Substitutions in an antibody Fv against YurZ

Target sequence: MSVDDAVAALLESVLPGEAPLAETLMRMHSDVQARSGLDDRTYLLVRIAALVAVDAPASSYVVNLTVADELGITADDVRGVLIALAPLVGSARAFSGAEKALSALATARRL

Starting Fv sequence: VH: EVKLVESGGGLVKPGGSLKLSCTASGITVSNYIMSWVRQIPEKRLEWVASIDVEGNTAYPDSVKGRFTISRDNVRNILYLQMSSLRSEDTALYYCARGLFMSYWGQGTLVTVSS VL: DIVMTQAAFSNPVTLGTSASISCRSTKSLLDKYLLFQLYWYLQKPGQSPQLLIYQAFNRLSGVPDRFSSSGSGTDFTLRISRVEAEDVGVYYCAQGLELPITFGGGTKLEIK

In silico complex, binder last:
Amino acid sequence: MSVDDAVAALLESVLPGEAPLAETLMRMHSDVQARSGLDDRTYLLVRIAALVAVDAPASSYVVNLTVADELGITADDVRGVLIALAPLVGSARAFSGAEKALSALATARRL
Amino acid sequence: EVKLVESGGGLVKPGGSLKLSCTASGITVSNYIMSWVRQIPEKRLEWVASIDVEGNTAYPDSVKGRFTISRDNVRNILYLQMSSLRSEDTALYYCARGLFMSYWGQGTLVTVSS
Amino acid sequence: DIVMTQAAFSNPVTLGTSASISCRSTKSLLDKYLLFQLYWYLQKPGQSPQLLIYQAFNRLSGVPDRFSSSGSGTDFTLRISRVEAEDVGVYYCAQGLELPITFGGGTKLEIK
């Protein structure tokens, strides 16, 4: 049994049935955005700022930036967020976040 | 505020060529994946081309080798060069922002007939 | 290629009641990041399509909250509560999991 098979079996035992965990998590994200009162662009930029502040893994940036083009987010927007955060989080955290965010944006913009 | 305006459609004979333009304002086309989508009258939508920010392109098999998407970053214009046109290419052609088409122009009609 | 299937017509609805539009795919639309890559568009008469819902559940800014989406895997439903006259048009689903991007055939919503 592979590690992936063992993880899948564990998830089934906790949340049995149709892919309920993925649906539940996606609905929670949609509900939070709607209740925030923020437009799509502002909401995404706020999430990027939070990811930098907590030094999130690169996959978290990819998940959030997959729809950057559809929401009108540019590399300049991401750079602006990082510039604004640098005094709060320090240069090391800002540089780590810049690498992850801009790499994720580049990945989202590759065919 | 974003505005995408297609032009260059018209009547063309089978085997002919035509170049469509999409003039953009309110966005810079080189900052996004940009796409062309066509709609056969009263039928399905069909994605036909995308170009990414690095200039890589993608096409479905139905148009691969006959259509070329490109852009002019100075003039902020997206293009679709169509060649070896067939009657089944008759459609309303839209440009759109993004791979998942979050904003669409109004379309330009291409008619391929003898 | 992933085939997206929709019925061509919904039952005509009375203004102020609810409507549901179904979409099926030949393959699960769950990606490796646990996101459902399903998109809903509305084409009002005489207009170009407009995006309503991205990644199965997210309303684009400006889309009224009476539009909601549900489903998982291969079966998705767009629901419109309190249908208004402006909701008339053809609704398309599309998958964004893999190239080529493919659309359903569209479902026409009509008012009684």
């Amino acid at each position: 049994m592979s590690v992936d098979d063992a993880v899948a079996a564990l998830l089934e035992s906790v949340l049995p049935g149709e892919a309920p965990l993925a649906e539940t998590l996606m609905r929670m994200h949609s509900d939070v955005q709607a209740r925030s009162g923020l437009d799509d662009r502002t909401y995404l930029l706020v999430r990027i700022a939070a990811l930098v502040a907590v030094d999130a893994p690169a996959s978290s940036y990819v998940v959030n930036l997959t729809v950057a083009d559809e929401l009108g987010i540019t590399a300049d927007d991401v750079r602006g967020v990082l510039i604004a955060l640098a005094p709060l989080v320090g240069s090391a955290r800002a540089f780590s976040g810049a690498e992850k965010a801009l790499s994720a944006l580049a990945t989202a913009r590759r065919l | 505020e974003v505005k995408l305006v297609e032009s260059g459609g018209g009547l063309v004979k089978p085997g002919g060529s035509l170049k469509l333009s999409c003039t953009a304002s309110g966005i810079t086309v080189s900052n996004y994946i940009m796409s062309w989508v066509r709609q056969i009258p009263e039928k399905r939508l069909e994605w036909v081309a995308s170009i990414d920010v690095e200039g890589n392109t993608a096409y479905p098999d139905s148009v691969k080798g006959r259509f070329t998407i490109s852009r002019d970053n100075v003039r902020n214009i997206l293009y679709l060069q169509m060649s070896s046109l067939r009657s089944e290419d008759t459609a309303l052609y839209y440009c759109a922002r993004g791979l998942f088409m979050s904003y669409w122009g109004q379309g330009t009609l291409v008619t391929v007939s003898s | 290629d992933i085939v997206m299937t929709q019925a061509a017509f919904s039952n005509p609805v009375t203004l102020g009641t609810s409507a549901s539009i179904s979409c099926r795919s030949t393959k699960s639309l769950l990606d490796k990041y646990l996101l459902f890559q399903l998109y809903w568009y509305l084409q009002k008469p005489g207009q170009s399509p407009q995006l309503l819902i991205y990644q199965a559940f997210n309303r684009l800014s400006g889309v009224p909250d009476r539009f909601s989406s549900s489903g998982s895997g291969t079966d998705f439903t767009l629901r419109i509560s309190r249908v208004e006259a402006e909701d008339v048009g053809v609704y398309y689903c599309a998958q964004g999991l893999e190239l080529p991007i493919t659309f359903g055939g569209g479902t026409k919503l009509e008012i009684k």

The target is YurZ, an Actinomycetes protein of the alkylhydroperoxidase/carboxymuconolactone decarboxylase family, or possibly one domain of it. The heavy chain starts against its acidic Asp69 and Glu70 and its tail, Arg109, Arg110 and Leu111. The light chain covers a helical surface including Met26, Val63 and Val67.

Binder residues are marked heavy or light, and all others belong to the target. Numbering is sequential along each chain. All structures and binding effects here are computed, and none has been tested experimentally. Each variant is built on and compared with the reference, the best design so far.

1. What follows from heavy D52Q + S102N with light F36L + S61R? Prediction: Computed binding goes down sharply. In the reference, heavy Asp52 hydrogen-bonds to the Leu111 backbone, heavy Ser102 to the Glu70 backbone and light Ser61 to Asp40, while light Phe36 rests against Met26. The variant cannot be placed reliably, so the cause stays open.

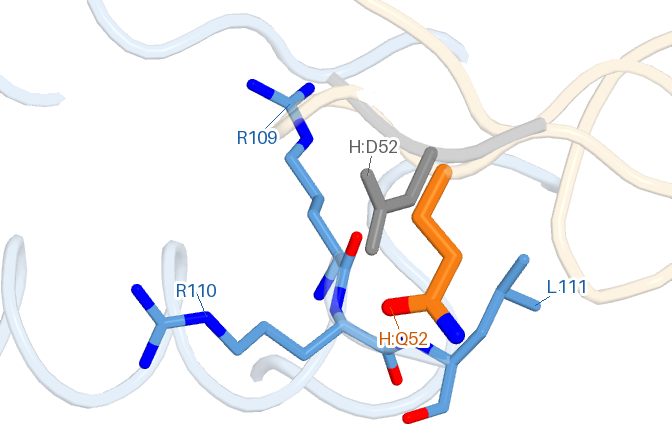
Heavy D52Q near Arg109, Arg110 and Leu111, overlaid on the reference pose, with the old side chain gray, the new one orange and target residues blue. Here and below, any dashes link polar atoms that lie close in one sampled model; the text counts only contacts that most of the models share.

2. How does heavy N56D with light L34M + Y54H fare? Prediction: It is a far poorer predicted binder. Heavy Asn56 and light Leu34 only graze the target, whereas the framework's light Tyr54 hydrogen-bonds to Gln33 and covers Val67 and Leu71. Histidine may be too short for that role, but no dependable pose emerges to check.

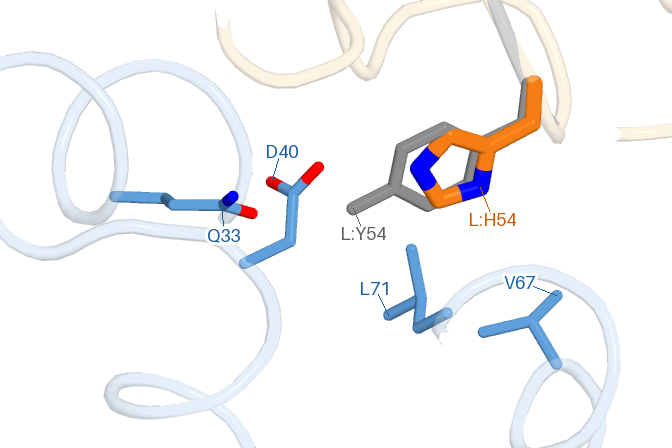
Light Y54H, overlaid on the reference pose, with Gln33, Asp40, Val67 and Leu71.

3. What about heavy D52N + E54L with light Y33G + L60I? Prediction: Computed binding holds level. Heavy Asn52 hydrogen-bonds to the backbone of Arg109 instead of Leu111. The heavy Glu54 salt bridge to Arg110 disappears, as does light Tyr33's contact with Val62 and Val63. New contacts, including light Leu34 with Val63, may compensate. The reference stays.

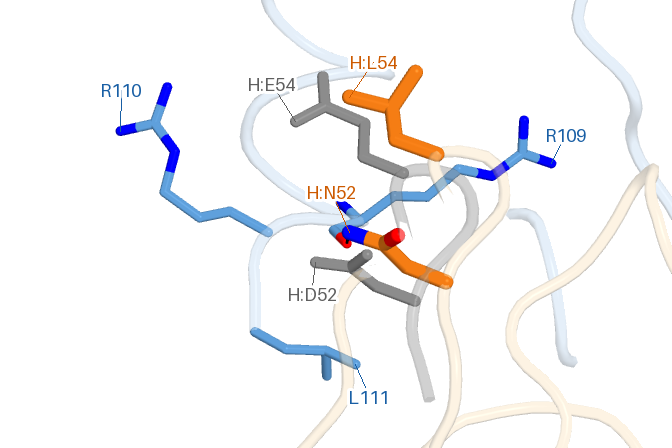
Heavy D52N + E54L beside Arg109, Arg110 and Leu111.

4. What is the effect of heavy S50N + D52E with light L35F? Prediction: The variant underperforms badly in silico. Heavy Ser50 and heavy Asp52 originally flank Leu111, and light Leu35 lies against Met26 and Val63. Each replacement is larger, so crowding is plausible, though the pose is too uncertain to tell.

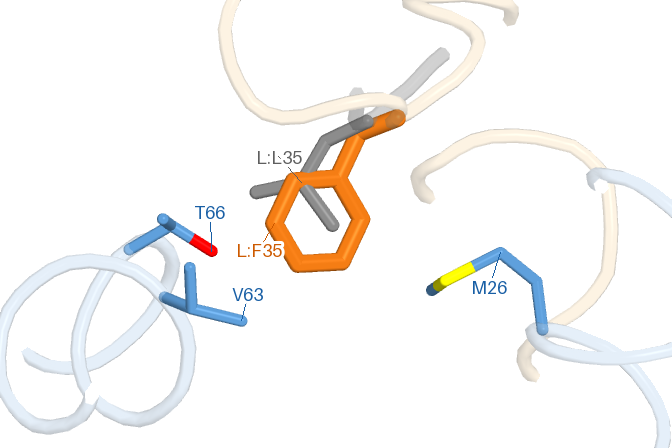
Light L35F with Met26, Val63 and Thr66.

5. How does light F36W compare? Prediction: Predicted affinity is essentially unchanged. The larger CDR-L1 ring trades Ala22, Glu23 and Met26 for Ala19, apparently an even exchange. It is not kept.

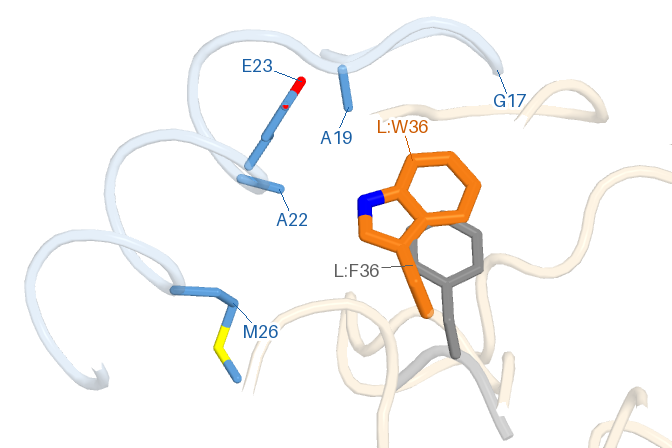
Light F36W with Gly17, Ala19, Ala22, Glu23 and Met26.

6. What comes of heavy N31D + I33V + L99N with light L60F? Prediction: Computed binding goes up, and this becomes the reference. In CDR-H3, heavy Asn99 gives up leucine's contact with Leu111 but adds a hydrogen bond to the Ala108 backbone, something a leucine side chain cannot do. Light Phe60 lies against Glu70 and Leu71, where leucine made little contact. Heavy Asp31 and heavy Val33 stay on Arg109. The gain belongs to the set.

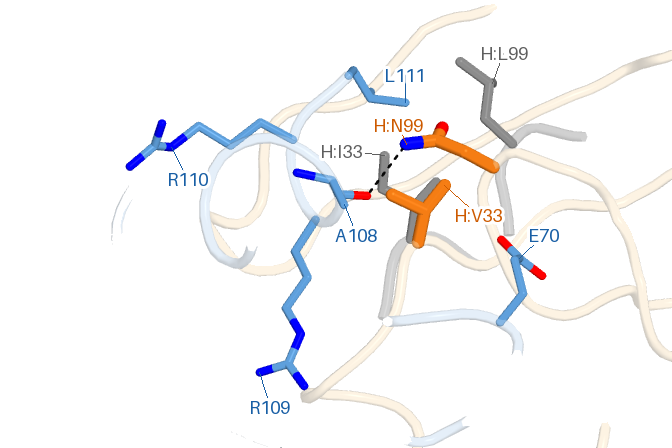
Heavy I33V + L99N with Glu70 and Ala108 through Leu111, the old binder overlaid on the new pose.

7. How does heavy D52N + E54Y + F100L with light F36T perform? Prediction: Predicted affinity falls steeply. Heavy Leu100 loses the ring's contacts with Thr66 and Val67, and light Thr36 disengages. The Arg110 salt bridge and heavy Asp52's hydrogen bond also go. Variant 3 absorbs similar changes at heavy 52 and 54, which suggests, without proving, that the lost rings matter.

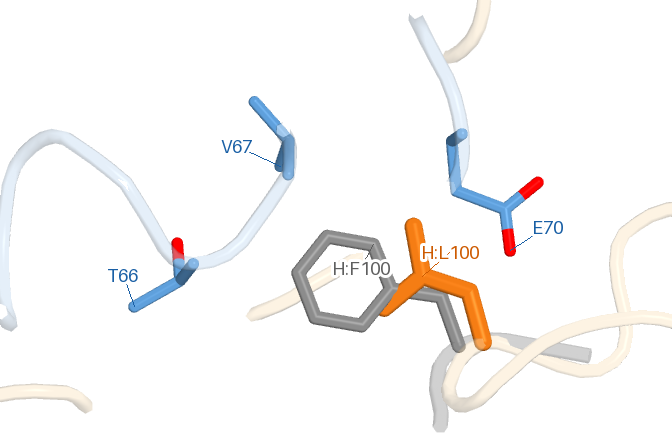
Heavy F100L beside Thr66, Val67 and Glu70.

8. What happens with heavy S50A + E54I + G98D? Prediction: The variant is less likely to bind, by the model. Heavy Ala50 still meets Leu111, and heavy Ile54 touches Arg110 without a salt bridge. Heavy Asp98 brings negative charge beside Glu70, and the neighboring CDR-H3 hydrogen bonds to that residue vanish. Repulsion is a likely contributor.

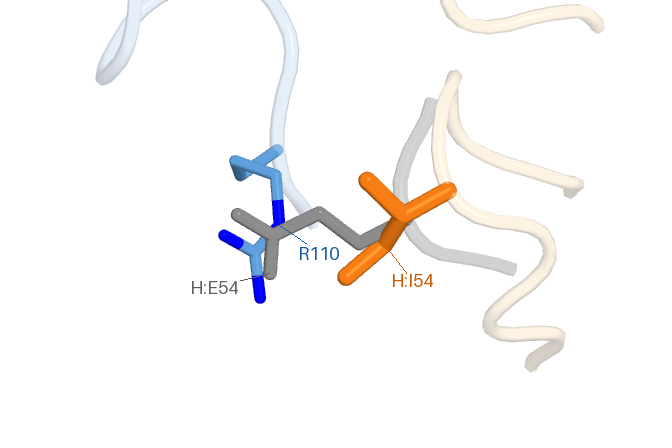
Heavy E54I beside Arg110.

9. Where does light S28T leave the design? Prediction: It performs about equally in silico and is not kept. Serine only brushes Glu12 and threonine makes no lasting contact, so little seems at stake at this CDR-L1 edge.

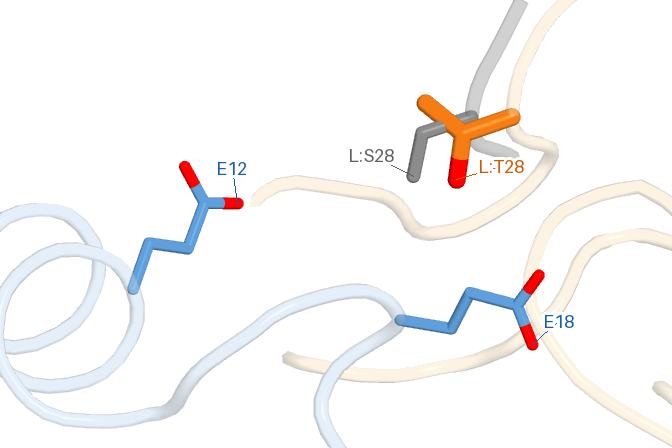
Light S28T with Glu12 and Glu18.

10. What results from heavy G98A with light S28T + Y33F + L34R? Prediction: Computed binding drops a long way, leaving no trustworthy pose. Light S28T is neutral alone, which points to the others. Alanine may crowd CDR-H3 near Glu70, light Tyr33 loses its hydroxyl near Ser59, and arginine puts charge where light Leu34 meets nonpolar Ala8 and Leu11. Their effects cannot be separated.

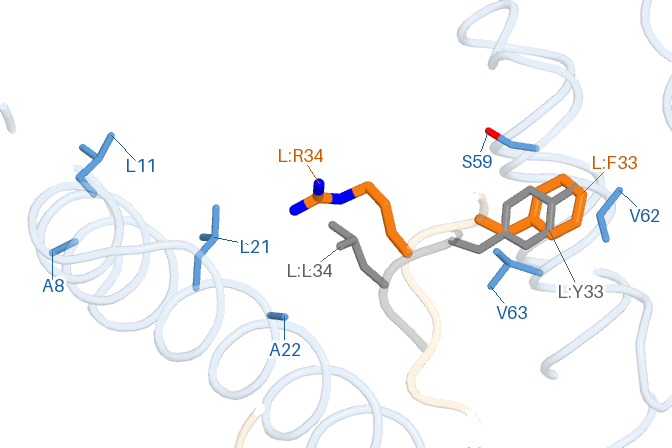
Light Y33F + L34R with Ala8, Leu11, Leu21, Ala22, Ser59, Val62 and Val63.

11. What does light F57L do? Prediction: Predicted affinity stays about the same. Leucine keeps the CDR-L2 contacts with Glu23 and Met26, though a backbone hydrogen bond to Ser30 goes. A ring seems unnecessary here, but the reference stands.

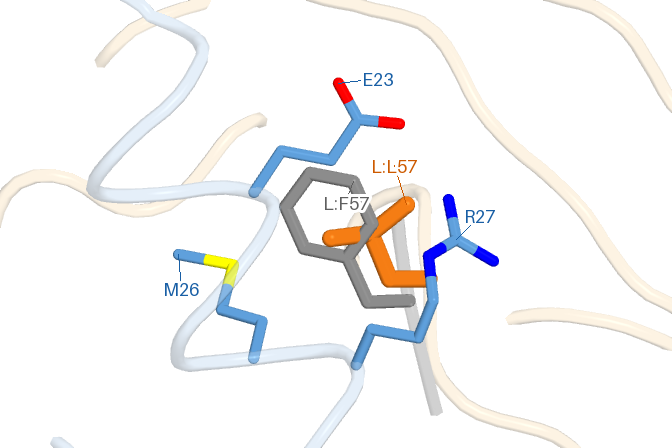
Light F57L with Glu23, Met26 and Arg27.

12. What is the outcome of heavy Y32S? Prediction: It outperforms the reference in silico and replaces it. Tyrosine leans on Asp69, which serine hardly reaches. However, heavy Val33 gains Arg110 and Leu111, and heavy Arg97 closes on Asp69. Removing the CDR-H1 ring probably lets its neighbors settle closer.

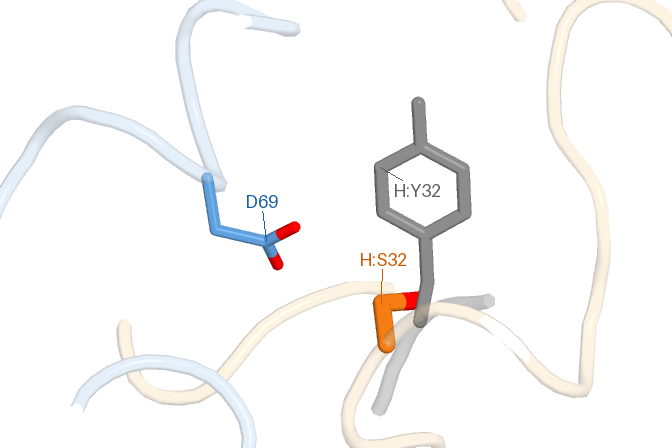
Heavy Y32S beside Asp69.

13. How does light L34G fare? Prediction: Computed binding scarcely moves. Glycine gives up leucine's contact with Leu11, and light Tyr33 loses Val63, while light Phe57 gains Arg27. The leucine appears dispensable, though the variant is not adopted.

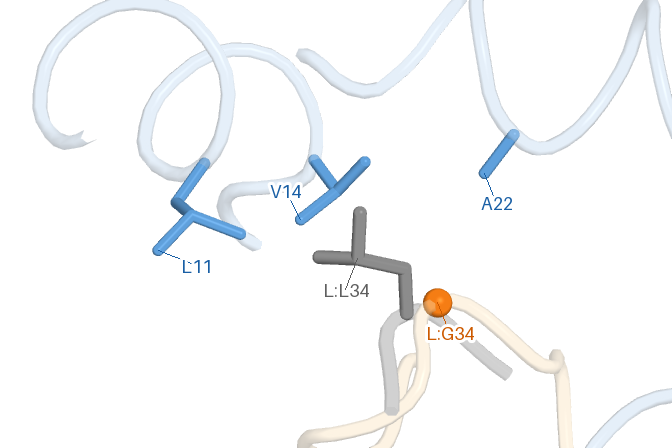
Light L34G with Leu11, Val14 and Ala22.

14. What about heavy S32Y + N56D + N99L with light N58F? Prediction: Predicted affinity falls. Heavy Asp56 gains a salt bridge to Arg110, and light Phe58 reaches His29 and Ser30. Yet heavy Leu99 loses asparagine's hydrogen bonds to the Ala108 and Arg110 backbone. With tyrosine back, heavy Val33 lets go of Arg110 and Leu111, mirroring variant 12. The reversions probably outweigh the additions.

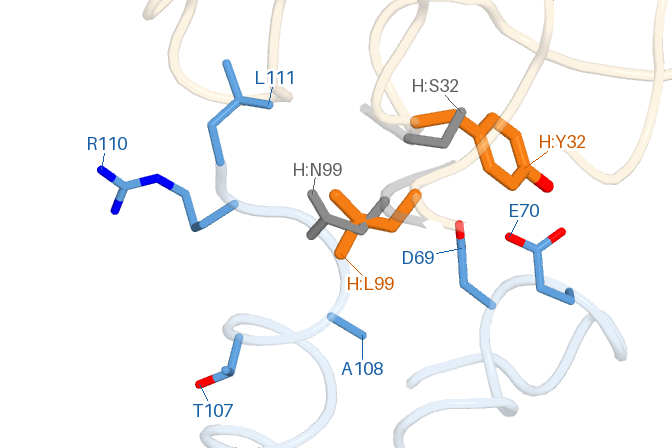
Heavy N99L + S32Y with Asp69, Glu70, Thr107, Ala108, Arg110 and Leu111.

15. What follows from heavy S32E + R97K with light L34I + F57M? Prediction: This is a poorer predicted binder. Heavy Glu32 sets a like charge beside Asp69, and heavy Val33 again loses Arg110 and Leu111. Heavy Lys97 pairs with Glu70 where arginine paired with Asp69, and the light substitutions largely preserve their contacts. Bulk and charge at heavy 32 are plausible causes.

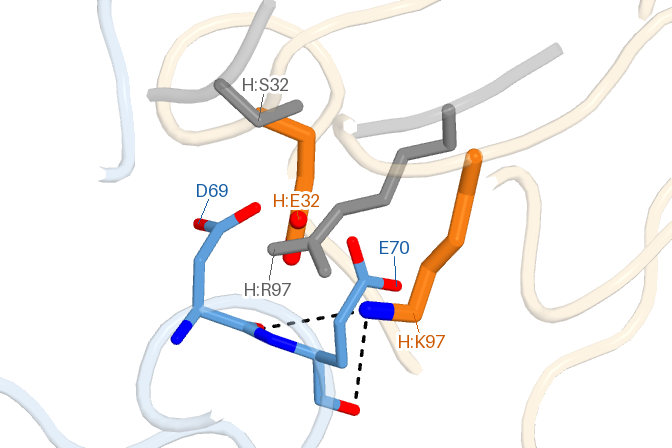
Heavy R97K + S32E beside Asp69 and Glu70.

16. How does heavy V29F + T57I + Y103I compare? Prediction: Predicted affinity rises, and this becomes the reference. None of these positions makes more than a glancing contact, before or after, so direct contacts do not explain the gain. The loops may shift, since heavy Ser32 now hydrogen-bonds to Asp69 and heavy Asp31 rests against Arg109, while heavy Val53 leaves it.

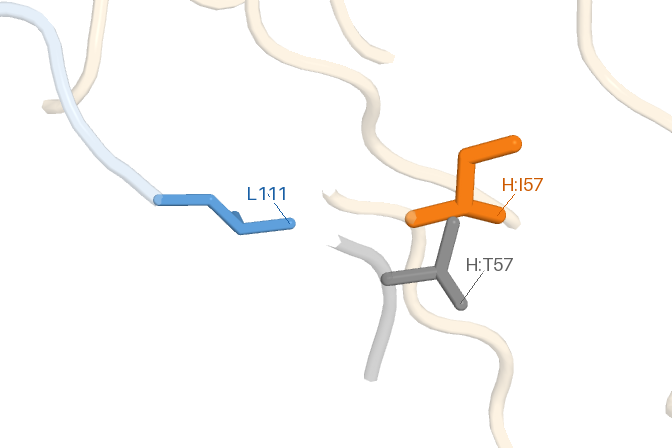
Heavy T57I near Leu111.

Variant 16 is the best design overall and a far better predicted binder than the start, with a confidently modeled interface. It carries heavy V29F + N31D + Y32S + I33V + T57I + L99N + Y103I and light L60F.

Final Fv sequence: VH: EVKLVESGGGLVKPGGSLKLSCTASGITFSDSVMSWVRQIPEKRLEWVASIDVEGNIAYPDSVKGRFTISRDNVRNILYLQMSSLRSEDTALYYCARGNFMSIWGQGTLVTVSS VL: DIVMTQAAFSNPVTLGTSASISCRSTKSLLDKYLLFQLYWYLQKPGQSPQLLIYQAFNRFSGVPDRFSSSGSGTDFTLRISRVEAEDVGVYYCAQGLELPITFGGGTKLEIK

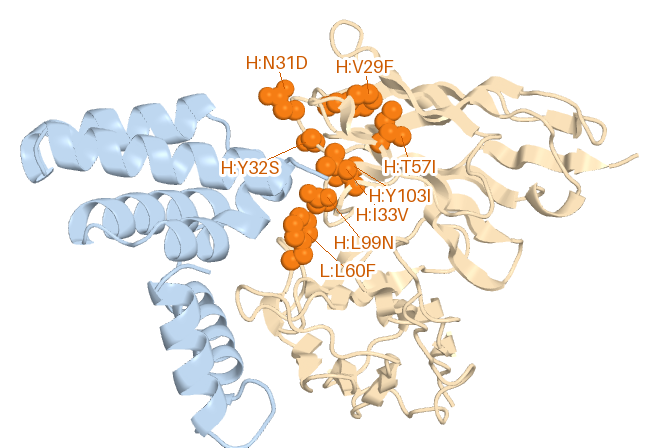
The final complex, with the target pale blue, the binder pale orange and side chains that differ from the start as orange spheres.

For this target, the predictions favor a close fit around the tail and the acidic pair. Acidic heavy Asp31 and heavy Glu54 pair with Arg109 and Arg110, heavy Asp52 and heavy Asn99 hydrogen-bond to the tail's backbone, and compact heavy Val33 and heavy Ser50 meet Leu111. Asp69 and Glu70 suit hydrogen-bond donors such as heavy Ser32, heavy Arg97 and heavy Ser102. Aromatic heavy Phe100 and light Phe60 cover the Val67 region, while nonpolar side chains at light 35 and 57 cover Met26.

The best-isolated lesson is that small serine is favored over tyrosine at heavy 32. Light 28, 34, 36 and 57 each tolerate the single substitution tried. On weaker evidence from combined substitutions, the predictions argue against acidic residues at heavy 32 or 98, replacing heavy Gly98 or heavy Phe100, and enlarging heavy 50 or 52 beside Leu111.